Biochemist: The target is a bacterial DUF5615 domain-containing protein: MKFLADENVPLPSAVLLRHLGWNVRHIAEDCPSEKDSAVMKIARDEERILITFDRDYGELIFKRMLPSPAGIIYLRFEPYYPSEAGEIIAGLIETGKINFMGKFTVIRNDGHIRQRPLPV

The starting nanobody is: QVQLQESGGGLVQAGGSLRLSCAASGRTKGILTMGWFRQAPGTEREFVAAIDSVFGNTYYADSVKGRFTISIDKAKNTVYLQMNSLKPEDTAVYYCAARRLTEYYGTWDYWGQGTQVTVSS

Predicted starting complex, target first:
């Protein structure tokens, strides 16, 4: 699995995921201030699961029908600290019970997860 | 699987100090982060501080930054919260919490029973 962390994802979360062995690219390191459509194109072209706190990606995929990346993880919570998003994603991968590929996944801080297939 | 035991709470006058301890026992391998939350009557549980076991980074809520210090003794699996310059607003039950790489996600996985801190004016 390869990930792309949007600019709004704190860098310590990407660093944690890299330390745990996952391939993670962070937009702020290469392409700061990119528009959502450009970020999503990068994720699609590189076959990455996009990680974001921005709700607007749902509109791009489901209303505007832009081509889908490998997956989208939408973090719908206010993190207590910069690495928390990374910890949550790592924990989910370690369970082996959640497949992010091909899914639009919504994660809340109360443990609630919703998944919806991405359009093909 | 992980038990957390807090100690060190009590009554203290404003401006005073307390040190909380939280000992972790059981299946402690894979703990990523330990931290403290607090809850005053009639409020939601509030984040106070955290320390990660990977890099040793510390994090604080804005309301306690500069007054509280979190630290860890990895050999004892014990996290500490040094609370200085205490204010009446710091009065709460303080909970130790841990996040572990586990089968379950989305919340802090383990919680202690809490220890009362009361700051009198």
């Amino acid at each position: 699995m390869k990930f792309l962390a949007d600019e709004n994802v704190p860098l310590p979360s990407a660093v944690l995921l890299r330390h745990l062995g996952w391939n993670v690219r962070h937009i702020a390191e290469d392409c700061p201030s990119e528009k959502d459509s450009a970020v999503m194109k990068i994720a699609r072209d590189e076959e990455r699961i996009l990680i974001t706190f921005d709700r607007d990606y749902g509109e791009l995929i489901f209303k505007r029908m832009l081509p889908s990346p490998a997956g989208i993880i939408y973090l719908r919570f206010e993190p207590y600290y910069p690495s928390e998003a990374g910890e949550i994603i790592a924990g989910l991968i370690e369970t082996g019970k959640i497949n992010f590929m091909g899914k639009f996944t919504v994660i809340r801080n109360d443990g609630h997860i919703r998944q919806r297939p991405l359009p093909v | 699987q992980v038990q957390l035991q807090e100690s060190g709470g009590g009554l203290v006058q404003a401006g005073g100090s307390l040190r909380l301890s939280c000992a972790a026992s059981g299946r402690t391998k894979g703990i990523l982060t330990m931290g403290w939350f607090r809850q005053a009557p009639g409020t939601e549980r509030e984040f106070v501080a955290a320390i990660d076991s990977v890099f040793g980074n510390t994090y604080y809520a804005d309301s306690v930054k500069g007054r509280f210090t979190i630290s860890i003794d990895k050999a004892k699996n014990t996290v500490y919260l040094q609370m200085n310059s205490l204010k009446p607003e710091d009065t709460a039950v303080y909970y130790c919490a841990a996040r572990r790489l586990t089968e379950y996600y989305g919340t802090w996985d383990y919680w202690g029973q809490g220890t009362q801190v009361t700051v009198s004016s």

All structures and binding effects here are computed, not measured.

What does E103T do, numbering sequentially along each chain?

Structural biologist: Predicted binding is weaker. Glu103 in CDR3 only grazes the target's Thr95 and Lys97, yet with threonine the model finds no reliable pose. Losing an attraction to Lys97 might contribute, but such faint contacts explain little.

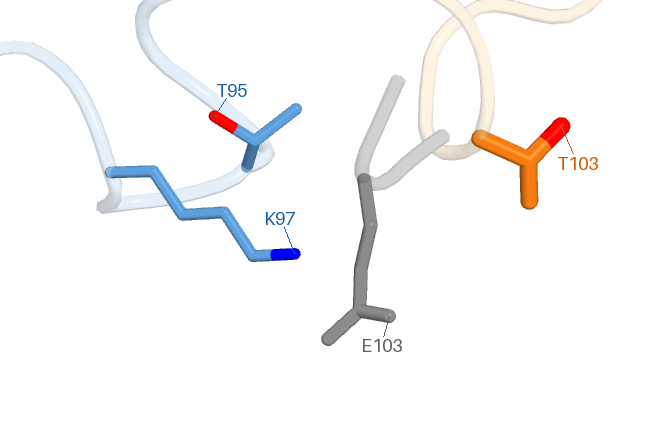
E103T near target Thr95 and Lys97, with the old side chain gray, the new one orange and target residues blue. Here and below, any dashes link polar atoms that lie close in one sampled model; only those that persist from model to model count as bonds in the text.

Biochemist: What about T33H?

Structural biologist: It is strongly disfavored by the calculation. Thr33 in CDR1 hydrogen-bonds to the target's Glu87, and the histidine variant has no dependable placement. The ring may be too bulky here.

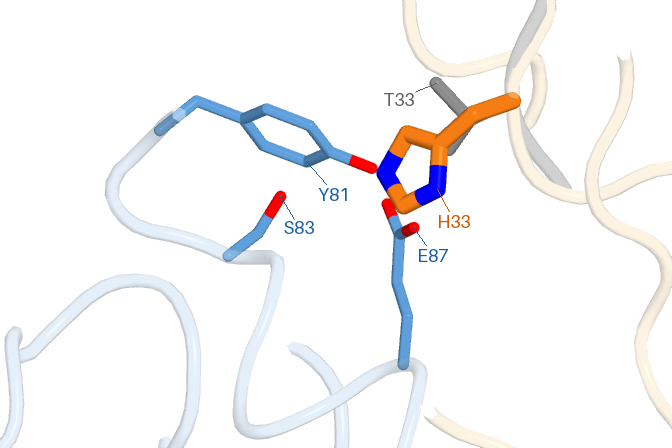
T33H overlaid on the template's pose, with target Tyr81, Ser83 and Glu87.

Biochemist: And T33A/Y105R?

Structural biologist: The modelled interface improves, making this the template. Ala33 gives up the hydrogen bond, and Arg105 abandons tyrosine's packing on target Leu92 and Ile113. The binder's Tyr104 now packs on Ile113 and bonds to the Gly111 backbone, while its Thr102 meets target Glu94. That CDR3 rearrangement may be the benefit, though neither edit is isolated.

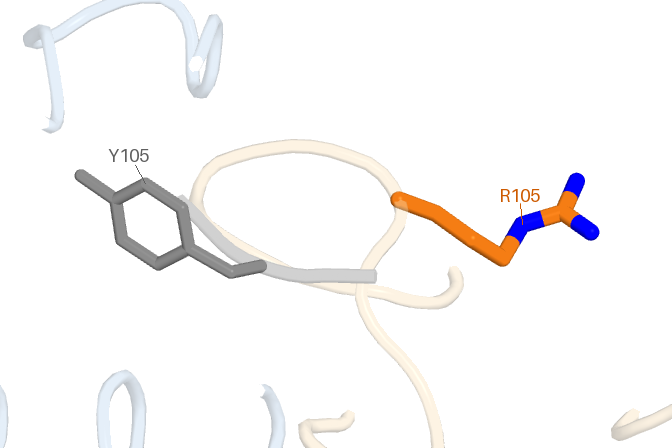
Y105R with the old binder overlaid on the new pose, and no target residue near enough to draw.

Biochemist: How does Y59R/E103H fare?

Structural biologist: It is far less likely to bind, by the model, and gives no convincing pose. In the template, Tyr59 of CDR2 rests on the target's Tyr81 and Pro82, while Glu103 only brushes the target. I suspect the lost ring packing.

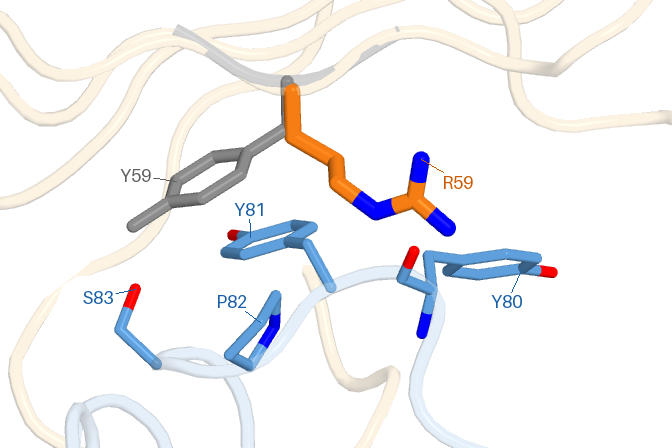
Y59R overlaid on the template's pose, with target Tyr80, Tyr81, Pro82 and Ser83.

Biochemist: What happens with Y59R/Y104L?

Structural biologist: Predicted binding is much weaker, with no trustworthy pose. Besides the Tyr59 ring, this removes Tyr104, which lies against target Ile88, Leu92, Gly111 and Ile113. Leucine is shorter and cannot make its hydroxyl bond, but either edit could be responsible.

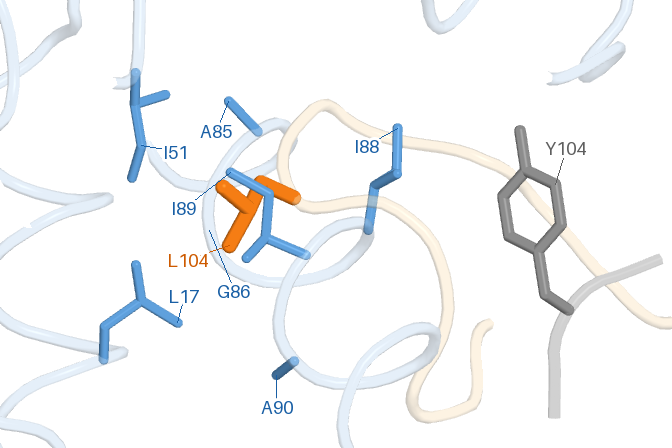
Y104L overlaid on the template's pose, with target residues including Ile88, Ile89 and Ala90.

Biochemist: And Y59R alone?

Structural biologist: The calculation strongly disfavors it. This edit suffices to lose a reliable pose, so the two preceding candidates say little about their other edits. A flexible, charged arginine presumably cannot replace a flat ring against target Tyr81 and Pro82.

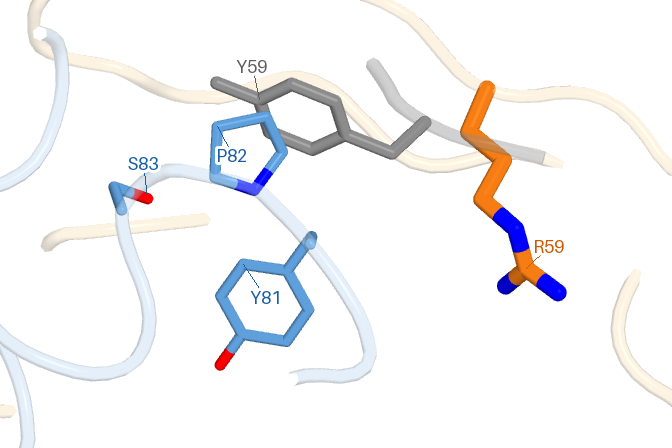
Y59R beside target Tyr81, Pro82 and Ser83.

Biochemist: What comes of L101N/T107Q in CDR3?

Structural biologist: The modelled interface deteriorates. Leu101 packs on target Ala90 and Glu94, whereas polar Asn101 rests on Gly91. Gln107 trades packing on target Asn109 for a bond to the Arg108 backbone. Meanwhile the binder's Tyr104 loses its hydrogen bond and its Asp52 nears the like-charged Glu87, which may outweigh the gains.

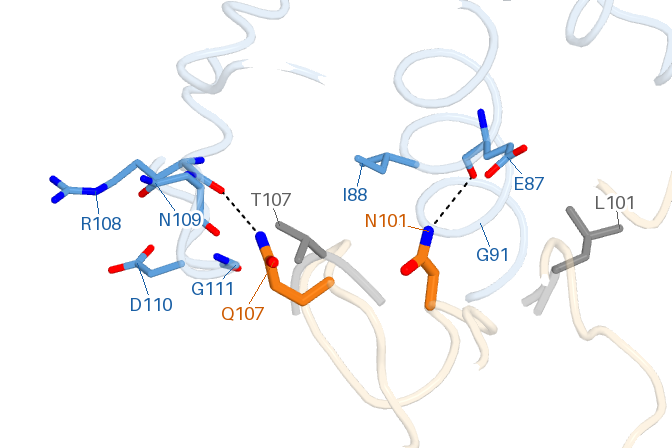
L101N/T107Q with target residues including Glu87, Gly91, Arg108 and Asn109.

Biochemist: How about F55Y/Y104P?

Structural biologist: This is expected to be a much weaker binder, and no pose is credible. Phe55 in CDR2 covers Val15, Leu16 and His19 on a target helix, where a hydroxyl may fit poorly. Proline removes the Tyr104 ring and constrains CDR3. Their effects cannot be separated.

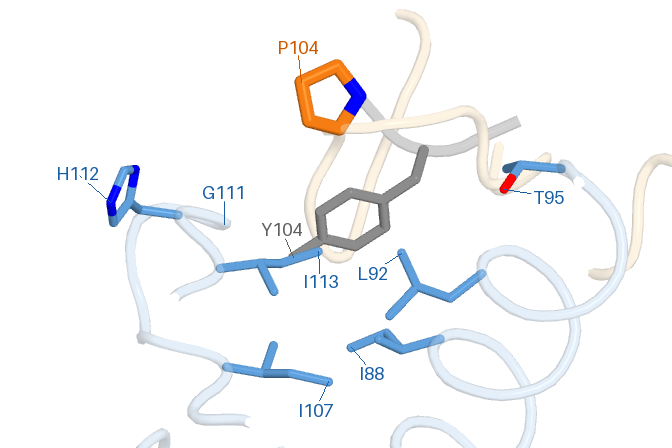
Y104P overlaid on the template's pose, with target residues including Ile88, Leu92 and Ile113.

Biochemist: And D52N/E103H?

Structural biologist: By the model, binding is far less likely. Asp52 in CDR2 just skims target Glu87, and Glu103 skims Gly91 and Thr95, yet replacing both acids leaves the pose uncertain. These contacts do not explain it.

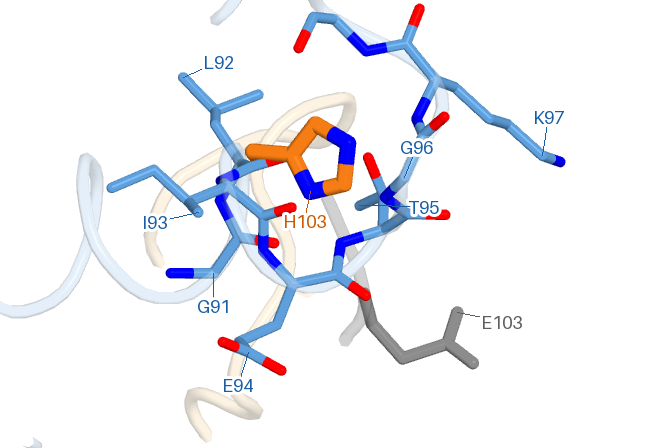
E103H overlaid on the template's pose, with target residues including Gly91, Thr95 and Lys97.

Biochemist: What does L101Y/W108V do?

Structural biologist: Predicted binding weakens. Tyr101 keeps target Glu94 but exchanges Ala90 for Gly91, and Val108 loses tryptophan's packing on target Tyr81, probably for lack of reach. The pose shifts, and the binder's Tyr104 loses Leu92 and its hydrogen bond.

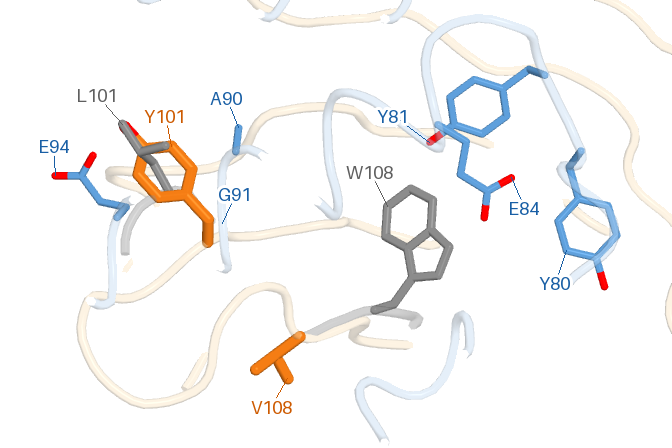
L101Y/W108V with target residues including Tyr81, Ala90, Gly91 and Glu94.

Biochemist: What about T102G?

Structural biologist: The calculation favors it, and it becomes the template. Thr102 packs on target Glu94, while glycine only lightly touches Gly91, Glu94 and Thr95. Dropping the side chain may let the CDR3 backbone settle closer to that helix.

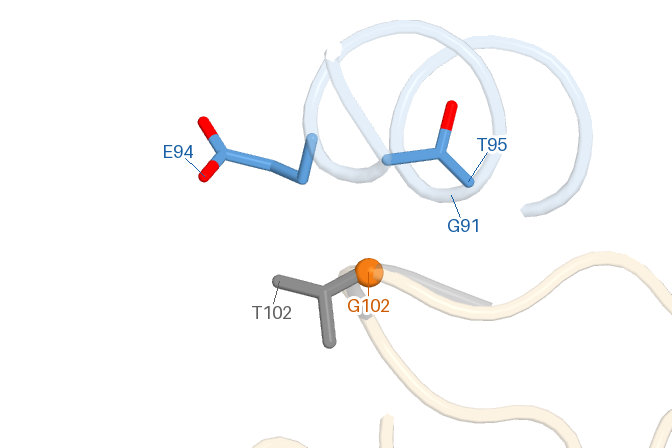
T102G beside target Gly91, Glu94 and Thr95.

Biochemist: And Y59Q/G102P?

Structural biologist: The modelled interface deteriorates sharply, leaving no well-defined pose. Glutamine removes the ring that meets target Tyr81 and Pro82, and proline stiffens the backbone beside the target helix. Either could account for it.

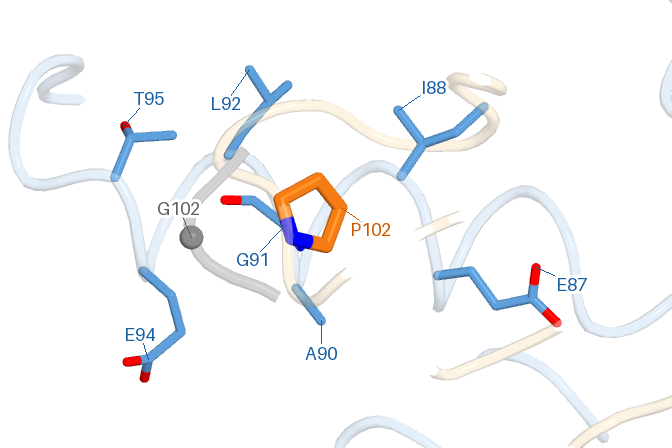
G102P overlaid on the template's pose, with target residues including Gly91, Glu94 and Thr95.

Biochemist: How does Y104F/W108F fare?

Structural biologist: It is expected to be a stronger binder and takes over as the template. Phe104 loses the bond to target Gly111 but keeps the packing and adds Ile107. Phe108 still meets target Tyr81. The binder's Thr107 gains packing on Tyr80 and a backbone bond with Asn109, perhaps because the smaller neighboring ring leaves room.

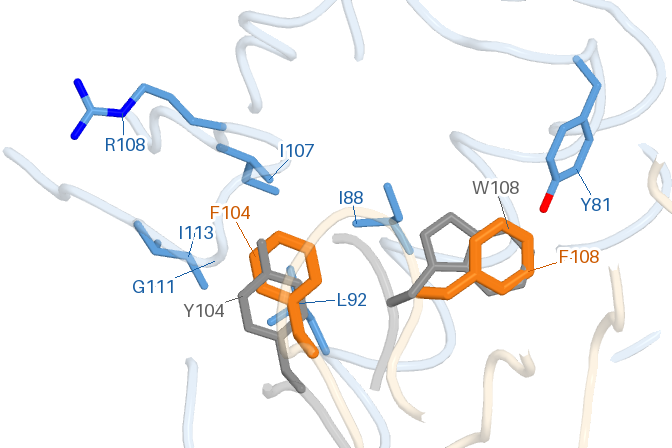
Y104F/W108F with target residues including Tyr81, Ile88, Leu92, Ile107 and Ile113.

Biochemist: What happens with L32D/F55L/R100H/F104V?

Structural biologist: Predicted binding is far weaker. Of five target residues that Phe104 contacts, valine keeps only Ile88. Leu55 loses target Val15, and Asp32 replaces leucine's packing on Glu87 with a nearby like charge. His100 loses a marginal touch on Gly91. Backbone bonds from the binder's Gly102 and Thr107 also vanish. Reduced hydrophobic coverage is a plausible cause, though no edit is isolated.

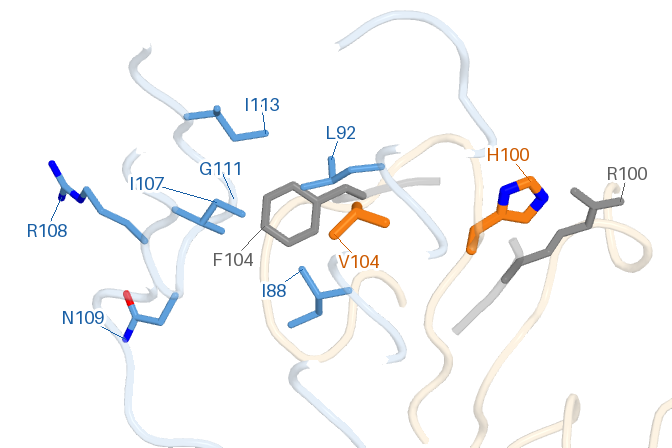
F104V and R100H with target residues including Ile88, Leu92, Ile107 and Ile113.

Biochemist: And L32H/Y59R/R99K/G106S?

Structural biologist: It is heavily disfavored by the calculation, with no settled pose. The edits disturb Leu32's packing on target Glu87, Arg99's salt bridges with target Glu84 and Glu87, and Gly106 beside the target's Asn109 loop. But Y59R was already damaging alone, so the others cannot be judged.

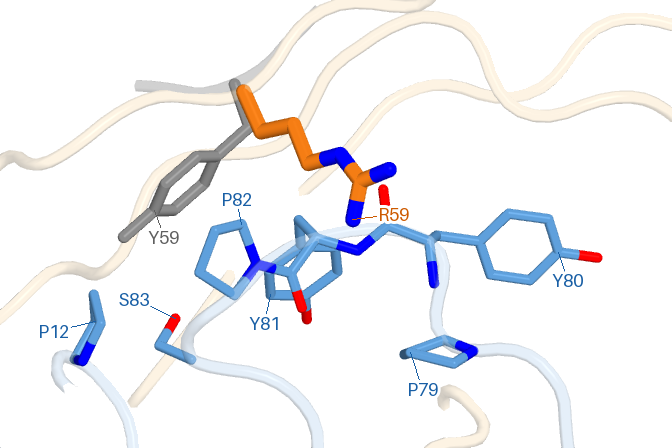
Y59R overlaid on the template's pose, with target residues including Tyr80, Tyr81 and Pro82.

Biochemist: What comes of S53A/T58A/R99N/F104Y?

Structural biologist: This candidate is more likely to bind, by the model, and is the new template. Asn99 replaces both salt bridges with a hydrogen bond to target Glu87. The binder's Thr107 now reaches Tyr81 and bonds to Glu84, possibly using space that arginine vacates. The restored Tyr104 hydroxyl can bond to the backbone of target Arg108 and His112. Binder positions 53 and 58 make no lasting contact before or after, and no single edit can be credited.

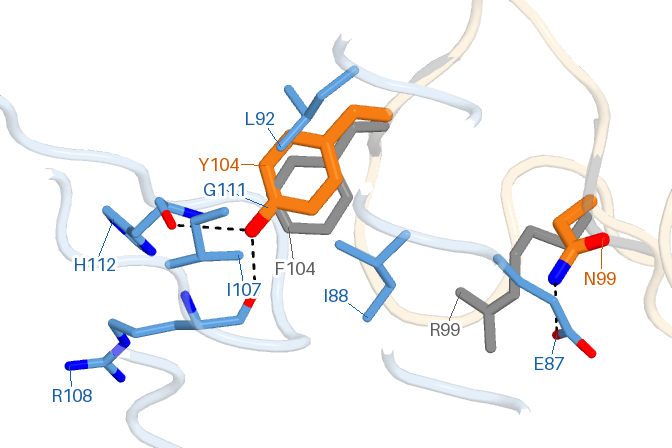
F104Y and R99N with target residues including Glu87, Ile88, Arg108 and His112.

Biochemist: And A33T/V54I/N99R/R105Y?

Structural biologist: Predicted binding becomes much weaker. Thr33 regains its bond to target Glu87 and Arg99 its salt bridges, while Tyr105, like arginine, scarcely meets the target. Ile54 keeps target His19 but loses Leu16. The binder's Gly102 loses its backbone bond, Tyr104 its packing on His112, and Thr107 its packing on Tyr81. The recovered polar contacts may come at the expense of CDR3's fit.

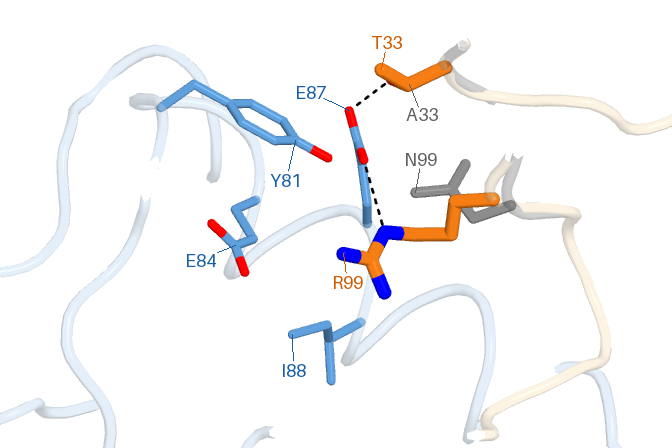
N99R and A33T with target Tyr81, Glu84, Glu87 and Ile88.

Biochemist: Which design comes out best overall?

Structural biologist: The template carrying T33A/S53A/T58A/R99N/T102G/Y105R/W108F. It has a confidently modelled interface and is expected to bind far more strongly than the starting nanobody.

Its sequence is: QVQLQESGGGLVQAGGSLRLSCAASGRTKGILAMGWFRQAPGTEREFVAAIDAVFGNAYYADSVKGRFTISIDKAKNTVYLQMNSLKPEDTAVYYCAANRLGEYRGTFDYWGQGTQVTVSS

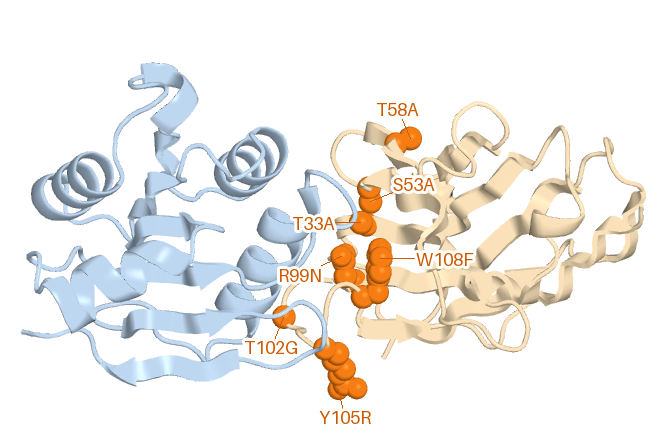
The final complex, with the target pale blue, the binder pale orange and side chains differing from the start as orange spheres.

Biochemist: What does this target want from a binder?

Structural biologist: The predictions favor covering three patches. Around target Tyr80, Tyr81 and Pro82, they favor the binder's aromatic Tyr59 and Phe108, supported by framework Phe37 and Phe47. Over target Leu16 and His19, the best design keeps hydrophobic Val54 and Phe55. Against target Ile88, Leu92, Ile107 and Ile113, the predictions favor a ring at binder position 104, either phenylalanine or tyrosine.

Along the target helix bearing Glu87, they favor leucines at binder positions 32 and 101, and glycine at 102, whose backbone bonds to Gly91. Small, neutral Asn99 and Thr107 can pair with the target's Glu87 and Glu84, so salt bridges appear unnecessary.

The single edits argue against arginine at binder position 59, histidine at 33 and threonine in place of Glu103. Less certainly, since they come with other edits, prolines in CDR3 and nonaromatic residues at 104 or 108 are also best avoided.